# Mutating a nanobody against a gammaproteobacterial CHAD domain-containing protein

Target, the CHAD domain-containing protein: MITLTPQEWLGLLTHLKKWVSNLRRASKQRKLESKSALRDVIKAVRKTTVYTRSLQQYRKTSLEQDSELSLLWTELSFKLDDLGLNKLAKRCHITGIYWSDPSQLDRDFLDKAEVGLSDIERLAKLNLQELN

Starting nanobody, numbered sequentially along its chain: QVQLQESGGGLVQSGGSLRLSCAASRNVSRRFIFGWYRQAPGNQRELVASIAGTKMTYYVDSVKGRFTISRDIAENTVYLQMNSLNPEDTAVYYCKGFTREGSKAYVYWGKGTQVTVSS

A model of the two together, with the target as the first chain:
């Protein structure tokens, strides 16, 4: 079974965090056009955090939650592609594929991903607050 | 309700090519996500390629450079062009689609098409 590697997943989180961080220094116009993608980032990372904690605790997958999470990452990929962030969009698409049929989860991998997800959520919320 | 129907499988010699088609029973959203999976006897079903929209594609390493996934939105069809086939590609190939309608996610599977690659 071919699945998302820990390196690919951590790479996505690194690049996503970098994009969200750099957006703070972007023009007001670029921030406004990124608003919808920022909201999708919050939804995707929050849902991933909650579901991965549930998987670690109960070790029980859910087709409905797998599908919903897959769709969140894929919808984010479309918005990032529209913003011209093609490499980041492709990473989100690959993540969507992974969640559509996860074969196995690595606890060490999930632990490292949780910190990155939390940082991304915090930075995305700060960006949205600054637009008010 | 969406039904997916695969076609284009068959017997081919090593080094040959096949093109699989997956037709959807009705028009589906641009955001409908398609994938091709395969299952050889005694193995788990594995992802081969996936497409979101018409251009955002993913391939597993074992098929990169040999297989191409594409989508024709007007024809409601997804294709898998398989070149340079070898016996390890022998499997039943399944089309998968999924999308959100309202607040729920829906997953659809085709019935599969057999691909056999002789040495």
């Amino acid at each position: 079974m071919i699945t998302l590697t820990p390196q690919e997943w951590l790479g996505l989180l690194t690049h996503l965090k970098k994009w969200v961080s750099n957006l703070r220094r972007a023009s007001k116009q670029r921030k406004l056009e990124s608003k919808s993608a920022l909201r999708d980032v919050i939804k995707a990372v929050r849902k991933t955090t909650v579901y991965t904690r549930s998987l670690q605790q109960y070790r029980k997958t859910s087709l409905e939650q797998d599908s919903e999470l897959s769709l969140l990452w894929t919808e984010l990929s479309f918005k990032l592609d529209d913003l011209g962030l093609n490499k980041l969009a492709k990473r989100c698409h690959i993540t969507g594929i992974y969640w559509s049929d996860p074969s196995q989860l690595d606890r060490d991998f999930l632990d490292k991903a949780e910190v990155g997800l939390s940082d991304i959520e915090r930075l995305a919320k700060l960006n949205l607050q600054e637009l008010n | 309700q969406v039904q997916l129907q695969e076609s284009g499988g068959g017997l081919v010699q090593s080094g040959g090519s096949l093109r699989l088609s997956c037709a959807a029973s009705r028009n589906v959203s641009r955001r409908f996500i398609f994938g091709w999976y395969r299952q050889a006897p005694g193995n788990q079903r594995e992802l081969v390629a996936s497409i979101a929209g018409t251009k955002m594609t993913y391939y597993v390493d074992s098929v990169k450079g040999r297989f191409t996934i594409s989508r024709d939105i007007a024809e409601n069809t997804v294709y898998l062009q398989m070149n340079s086939l070898n016996p390890e590609d022998t499997a039943v190939y399944y089309c998968k689609g999924f999308t959100r309608e309202g607040s729920k996610a829906y997953v659809y599977w085709g019935k599969g098409t057999q691909v056999t690659v002789s040495s």

Every complex described here was modelled, and every binding outcome was predicted rather than measured.

## Arginine 31 to threonine, threonine 57 to isoleucine, lysine 96 to histidine

Versus the starting nanobody, this mutant was predicted to bind worse. Neither could be placed reliably on the target, so contacts offered no explanation. The starting design remained the current lead.

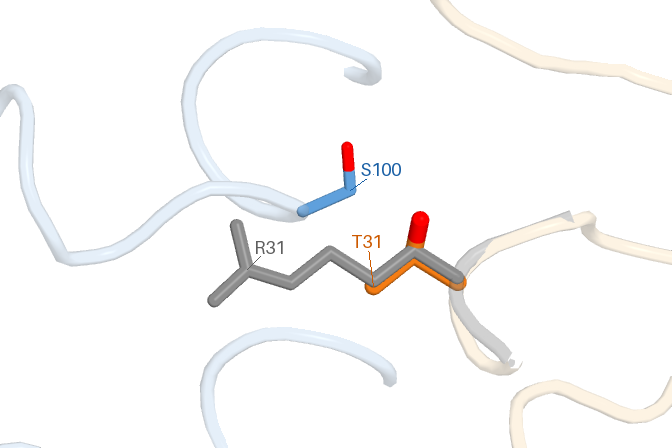
Arginine 31 to threonine near target Ser100, with the old binder laid onto the new pose (old side chain gray, new orange, target residues blue). These views use one predicted model apiece and draw its polar contacts as dashes; the text follows the consensus of the predictions, so the two can differ.

## Isoleucine 33 to leucine, threonine 99 to alanine

These mutations tightened the binder's predicted hold, and the mutant became the current lead. A credible pose emerged, with Leu33 in CDR1 brushing target Ser70, Thr74, His93 and Gly96, and Ala99 in CDR3 grazing target Leu71. Such light contacts did not reveal which mutation mattered.

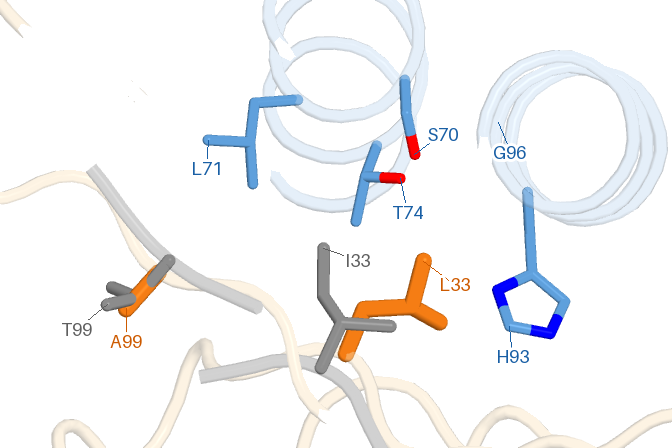
Isoleucine 33 to leucine and threonine 99 to alanine, with target Ser70, Leu71, Thr74, His93 and Gly96.

## Phenylalanine 98 to isoleucine

Put simply, this CDR3 mutation made the modelled binder stick more tightly, and it was kept. Both side chains packed against target Leu71 and Ser100, so the contacts alone did not explain the gain. The smaller, branched isoleucine may have fitted that space more comfortably than a ring.

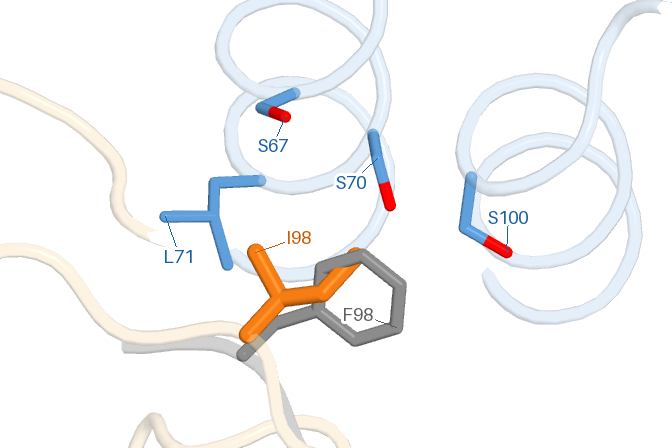
Phenylalanine 98 to isoleucine, with target Ser67, Ser70, Leu71 and Ser100.

## Arginine 30 to tyrosine, leucine 33 to tyrosine, lysine 96 to arginine

This mutant's predicted affinity was far lower than the current lead's, and it was discarded. Tyr30 rested on target Phe78, which arginine had only skimmed. Arg96 kept lysine's hydrogen bond to the backbone of target Ser100 and added another to that residue. However, position 33 moved from target Thr74 to His93 and Ile97, and binder Tyr58 lost target Ile2. Extra contacts did not guarantee a better fit.

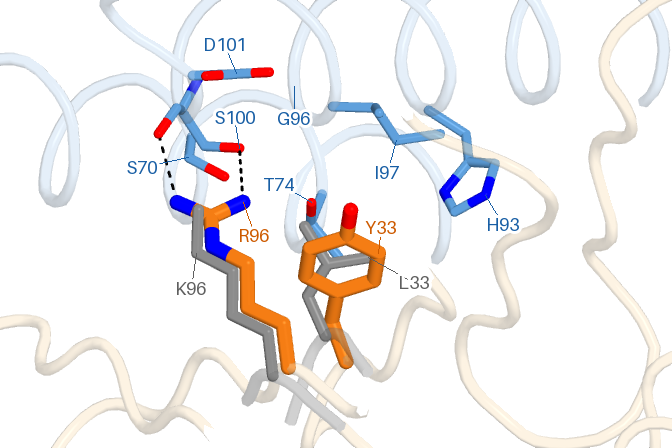
Leucine 33 to tyrosine and lysine 96 to arginine, with target Thr74, His93, Ile97 and Ser100.

## Leucine 33 to lysine, alanine 52 to glycine, tyrosine 58 to phenylalanine

These mutations brought a large loss of predicted affinity and left no reliable pose. In the current lead, which stayed unchanged, Leu33 packed on target Thr74, CDR2's Ala52 on target Phe78 and His93, and Tyr58 on target Ile2, Ile94 and Ile97. Adding a charge, removing a methyl or removing a hydroxyl could each have contributed.

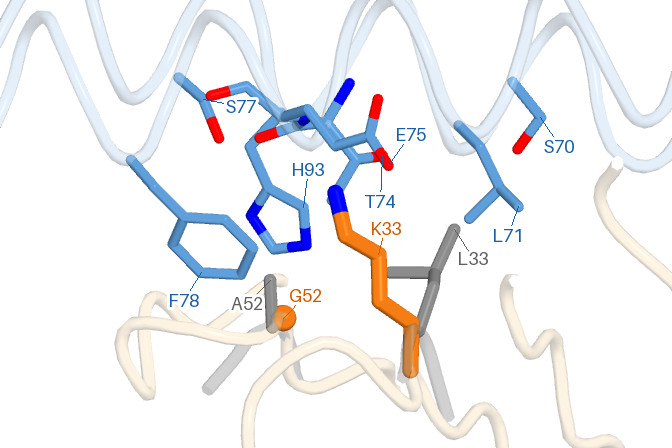
Leucine 33 to lysine and alanine 52 to glycine, laid onto the earlier design's pose near target Thr74, Phe78 and His93.

## Glycine 53 to serine

This CDR2 mutation weakened predicted binding and was dropped. Both residues only grazed target Phe78, leaving the cause unclear. The loop may have needed glycine's backbone freedom.

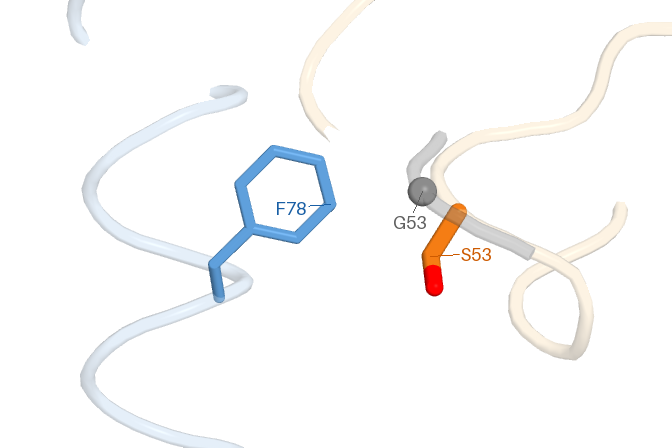
Glycine 53 to serine, beside target Phe78.

## Leucine 33 to glutamate

Versus the current lead, this mutant was predicted to bind far worse and was set aside. Glutamate replaced leucine's packing on target Thr74 with a hydrogen bond. That bond probably could not repay the cost of drawing a charged group out of water at a site suited to leucine.

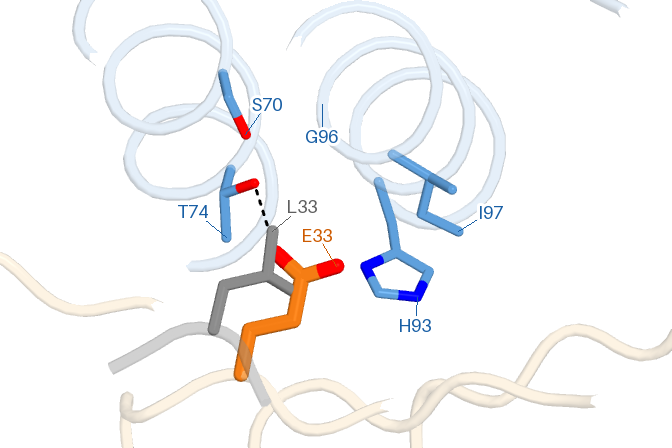
Leucine 33 to glutamate, with target Ser70, Thr74, His93, Gly96 and Ile97.

## Phenylalanine 32 to proline, lysine 55 to arginine, methionine 56 to leucine

Together these mutations tightened the predicted hold, and all three entered the current lead. Neither Phe32 nor Lys55 had made steady contact, whereas Pro32 brushed target Phe78 and Arg55 formed a salt bridge with target Asp81. Leu56 in CDR2 kept methionine's packing on target Ser77, Asp81 and Ala89, exchanging His93 for Phe78.

Elsewhere, binder Leu33 gained target Ile97, framework Leu47 reached target Tyr98, and framework Tyr37 hydrogen-bonded to target Ser100, although binder Tyr58 lost target Ile2 and Ile97. No single mutation could be credited.

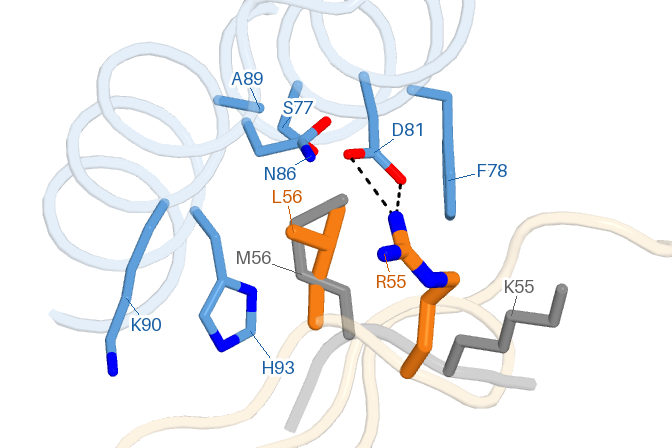
Methionine 56 to leucine and lysine 55 to arginine, with target Ser77, Phe78, Asp81, Ala89 and His93.

## Leucine 56 to alanine, alanine 105 to asparagine

This pair made the modelled binder stick much less tightly, and neither was kept. Ala56 gave up leucine's packing and merely skimmed target His93. In CDR3, Ala105 had nestled against target Ser67, Glu68 and Leu71, its backbone hydrogen-bonding to Glu68. Asparagine still bonded to Glu68 but packed only on Leu71. Binder Leu47, Tyr58 and Lys96 also lost contacts, suggesting a wider loosening.

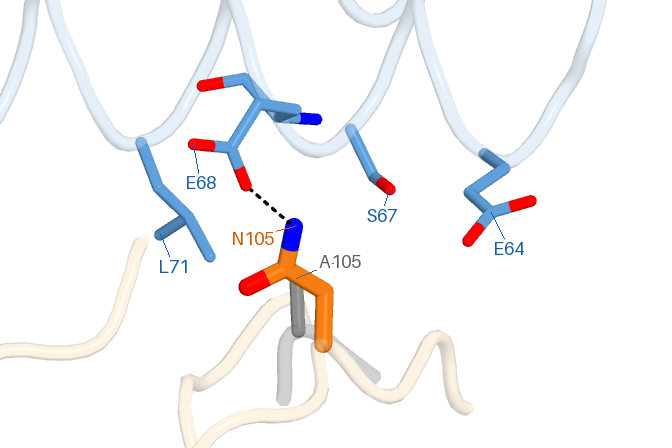
Alanine 105 to asparagine, with target Glu64, Ser67, Glu68 and Leu71.

## Arginine 100 to lysine

Predicted affinity was lower than the current lead's, so arginine stayed. This CDR3 residue had formed salt bridges with target Glu68 and Glu75 while lying against Leu71. Lysine only grazed Leu71 and Glu75, and hydrogen bonds from binder Tyr37 and Ala105 disappeared. Charge alone seemed insufficient, probably because arginine's broad guanidinium group could span both glutamates.

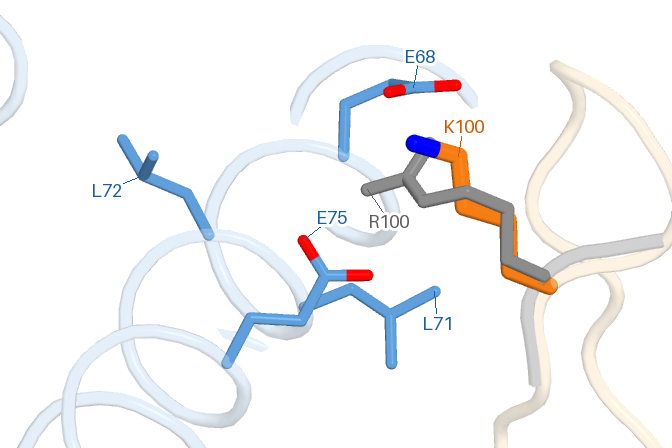
Arginine 100 to lysine, with target Glu68, Leu71, Leu72 and Glu75.

## Alanine 52 to leucine, leucine 56 to methionine, isoleucine 98 to phenylalanine

The result was a large loss of predicted affinity, and the mutant was dropped. Leu52 added target Thr74 to alanine's contacts, Met56 traded target Ser77 and Phe78 for His93, and Phe98 moved from target Ser100 toward Ser67 and Ser70. Binder Tyr37 and Ala105 lost their hydrogen bonds. Added bulk may have displaced the binder, though only the preference for isoleucine at 98 had been tested alone.

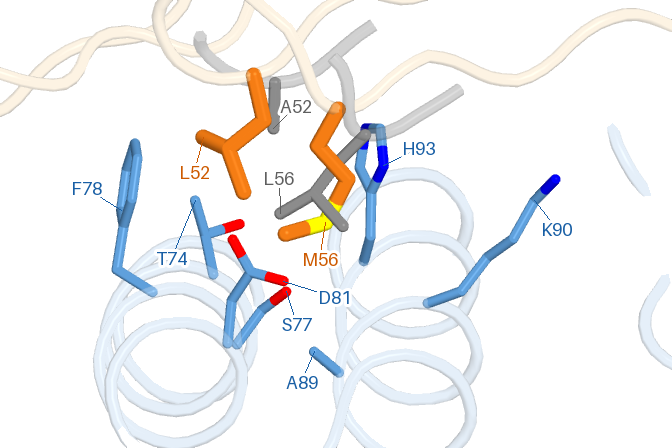
Leucine 56 to methionine and alanine 52 to leucine, with target Thr74, Ser77, Phe78, Asp81, Ala89 and His93.

## Arginine 31 to phenylalanine, proline 32 to alanine

These CDR1 mutations weakened predicted binding and were not kept. Arg31 had packed on target Phe78 and formed a salt bridge with Asp82, whereas phenylalanine found no steady partner. Ala32 packed on Phe78 more than proline had, but this apparently did not compensate. Binder Tyr37 also lost its hydrogen bond.

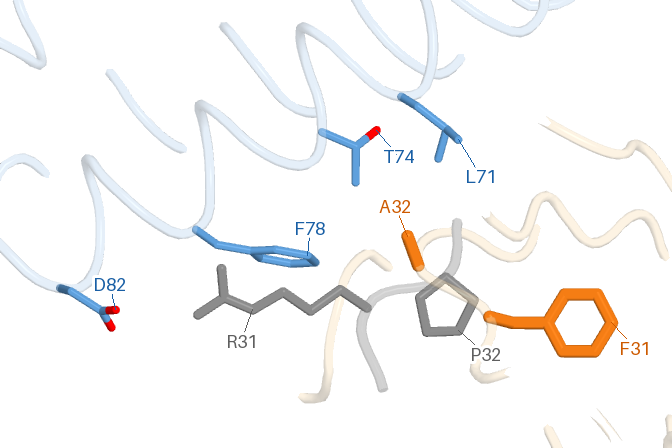
Proline 32 to alanine and arginine 31 to phenylalanine, with target Leu71, Thr74, Phe78 and Asp82.

## Alanine 99 to glycine

Versus the current lead, this mutant was predicted to bind about equally well, and alanine was retained. Both residues just brushed target Leu71, suggesting that the methyl contributed little. Binder Tyr58 lost target Met1, and binder Lys96 its bond to the target Ser100 backbone, without evident cost.

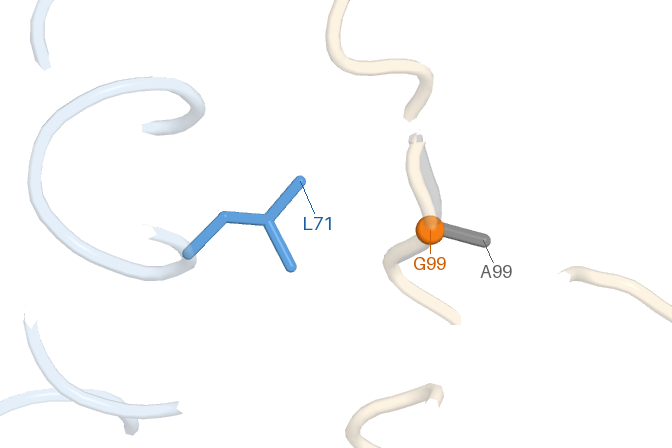
Alanine 99 to glycine, beside target Leu71.

## Leucine 56 to tyrosine

This mutation greatly loosened the predicted hold and was discarded. Tyrosine hydrogen-bonded to target Asp81 and packed on Asp81, Lys90 and His93, but abandoned leucine's contacts with Ser77, Phe78 and Ala89. Binder Ser50 lost its hydrogen bond to target His93, and binder Leu47 and Tyr58 lost packing. The ring was probably too large for leucine's niche.

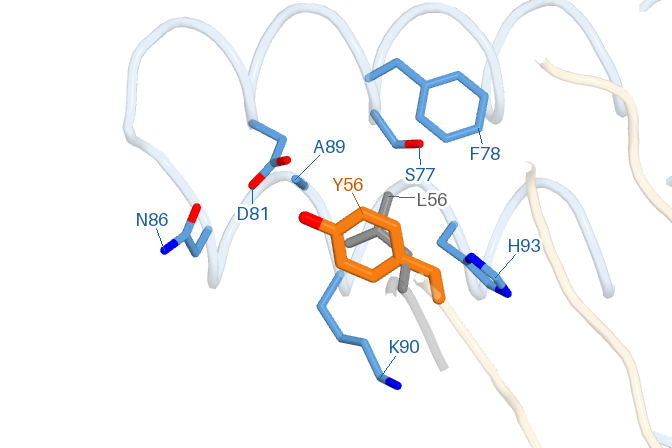
Leucine 56 to tyrosine, with target Ser77, Phe78, Asp81, Ala89, Lys90 and His93.

## Threonine 57 to isoleucine, isoleucine 98 to valine, arginine 100 to tyrosine

These mutations made the modelled binder stick far less tightly, and the current lead stood. Position 57 in CDR2 still only grazed target Lys90 and His93, while the shorter Val98 lost steady contact. Tyr100 kept target Leu71 and hydrogen-bonded to Ser70 and Thr74, but forfeited both salt bridges. Binder Leu56 gained a backbone hydrogen bond, while Tyr37 and Ala105 lost their hydrogen bonds. The CDR3 changes were the likelier causes.

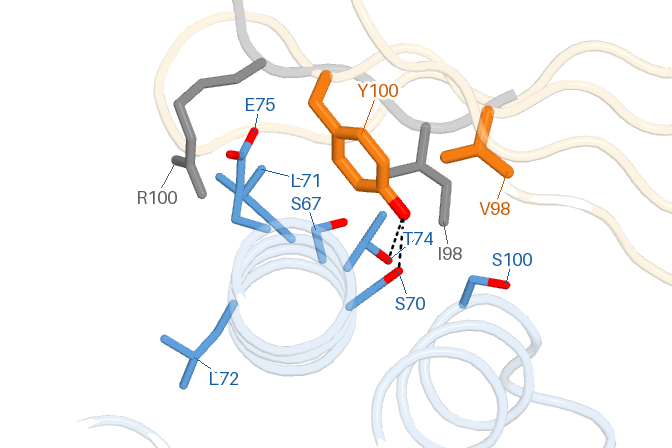
Arginine 100 to tyrosine and isoleucine 98 to valine, with target Ser70, Leu71, Thr74, Glu68's neighbor Ser67, Glu75 and Ser100.

## What the predictions favored

The best design carried Pro32, Leu33, Arg55, Leu56, Ile98 and Ala99. It had a confidently modelled interface and was predicted to bind far better than the start.

Final nanobody: QVQLQESGGGLVQSGGSLRLSCAASRNVSRRPLFGWYRQAPGNQRELVASIAGTRLTYYVDSVKGRFTISRDIAENTVYLQMNSLNPEDTAVYYCKGIAREGSKAYVYWGKGTQVTVSS

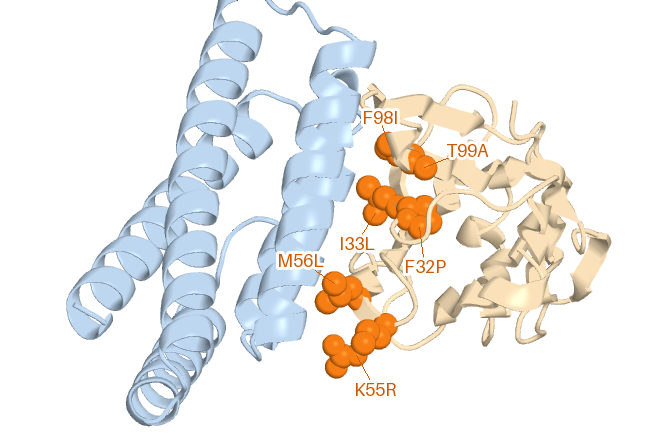
The final complex, with the target pale blue, the binder pale orange and side chains differing from the start as orange spheres.

On this largely helical surface, the predictions favored arginines facing the target's acids: binder Arg31 at Asp82, Arg55 at Asp81, and Arg100 between Glu68 and Glu75, where even lysine fell short.

They also favored medium-sized aliphatic side chains, with Leu33 on target Ile97, Leu56 among target Ser77, Phe78 and Ala89, and Ile98 on target Leu71. The best design kept small residues at 52, 53 and 105, although only glycine 53 was tested alone. Binder Tyr37 and Lys96 hydrogen-bonded to target Ser100, and Ser50 to target His93, while Leu47 and Tyr58 packed on target Tyr98.

The changes to avoid, by these predictions, were a negative charge at 33, aromatic rings at 56 or 98, and new hydrogen bonds bought at the expense of close packing or salt bridges.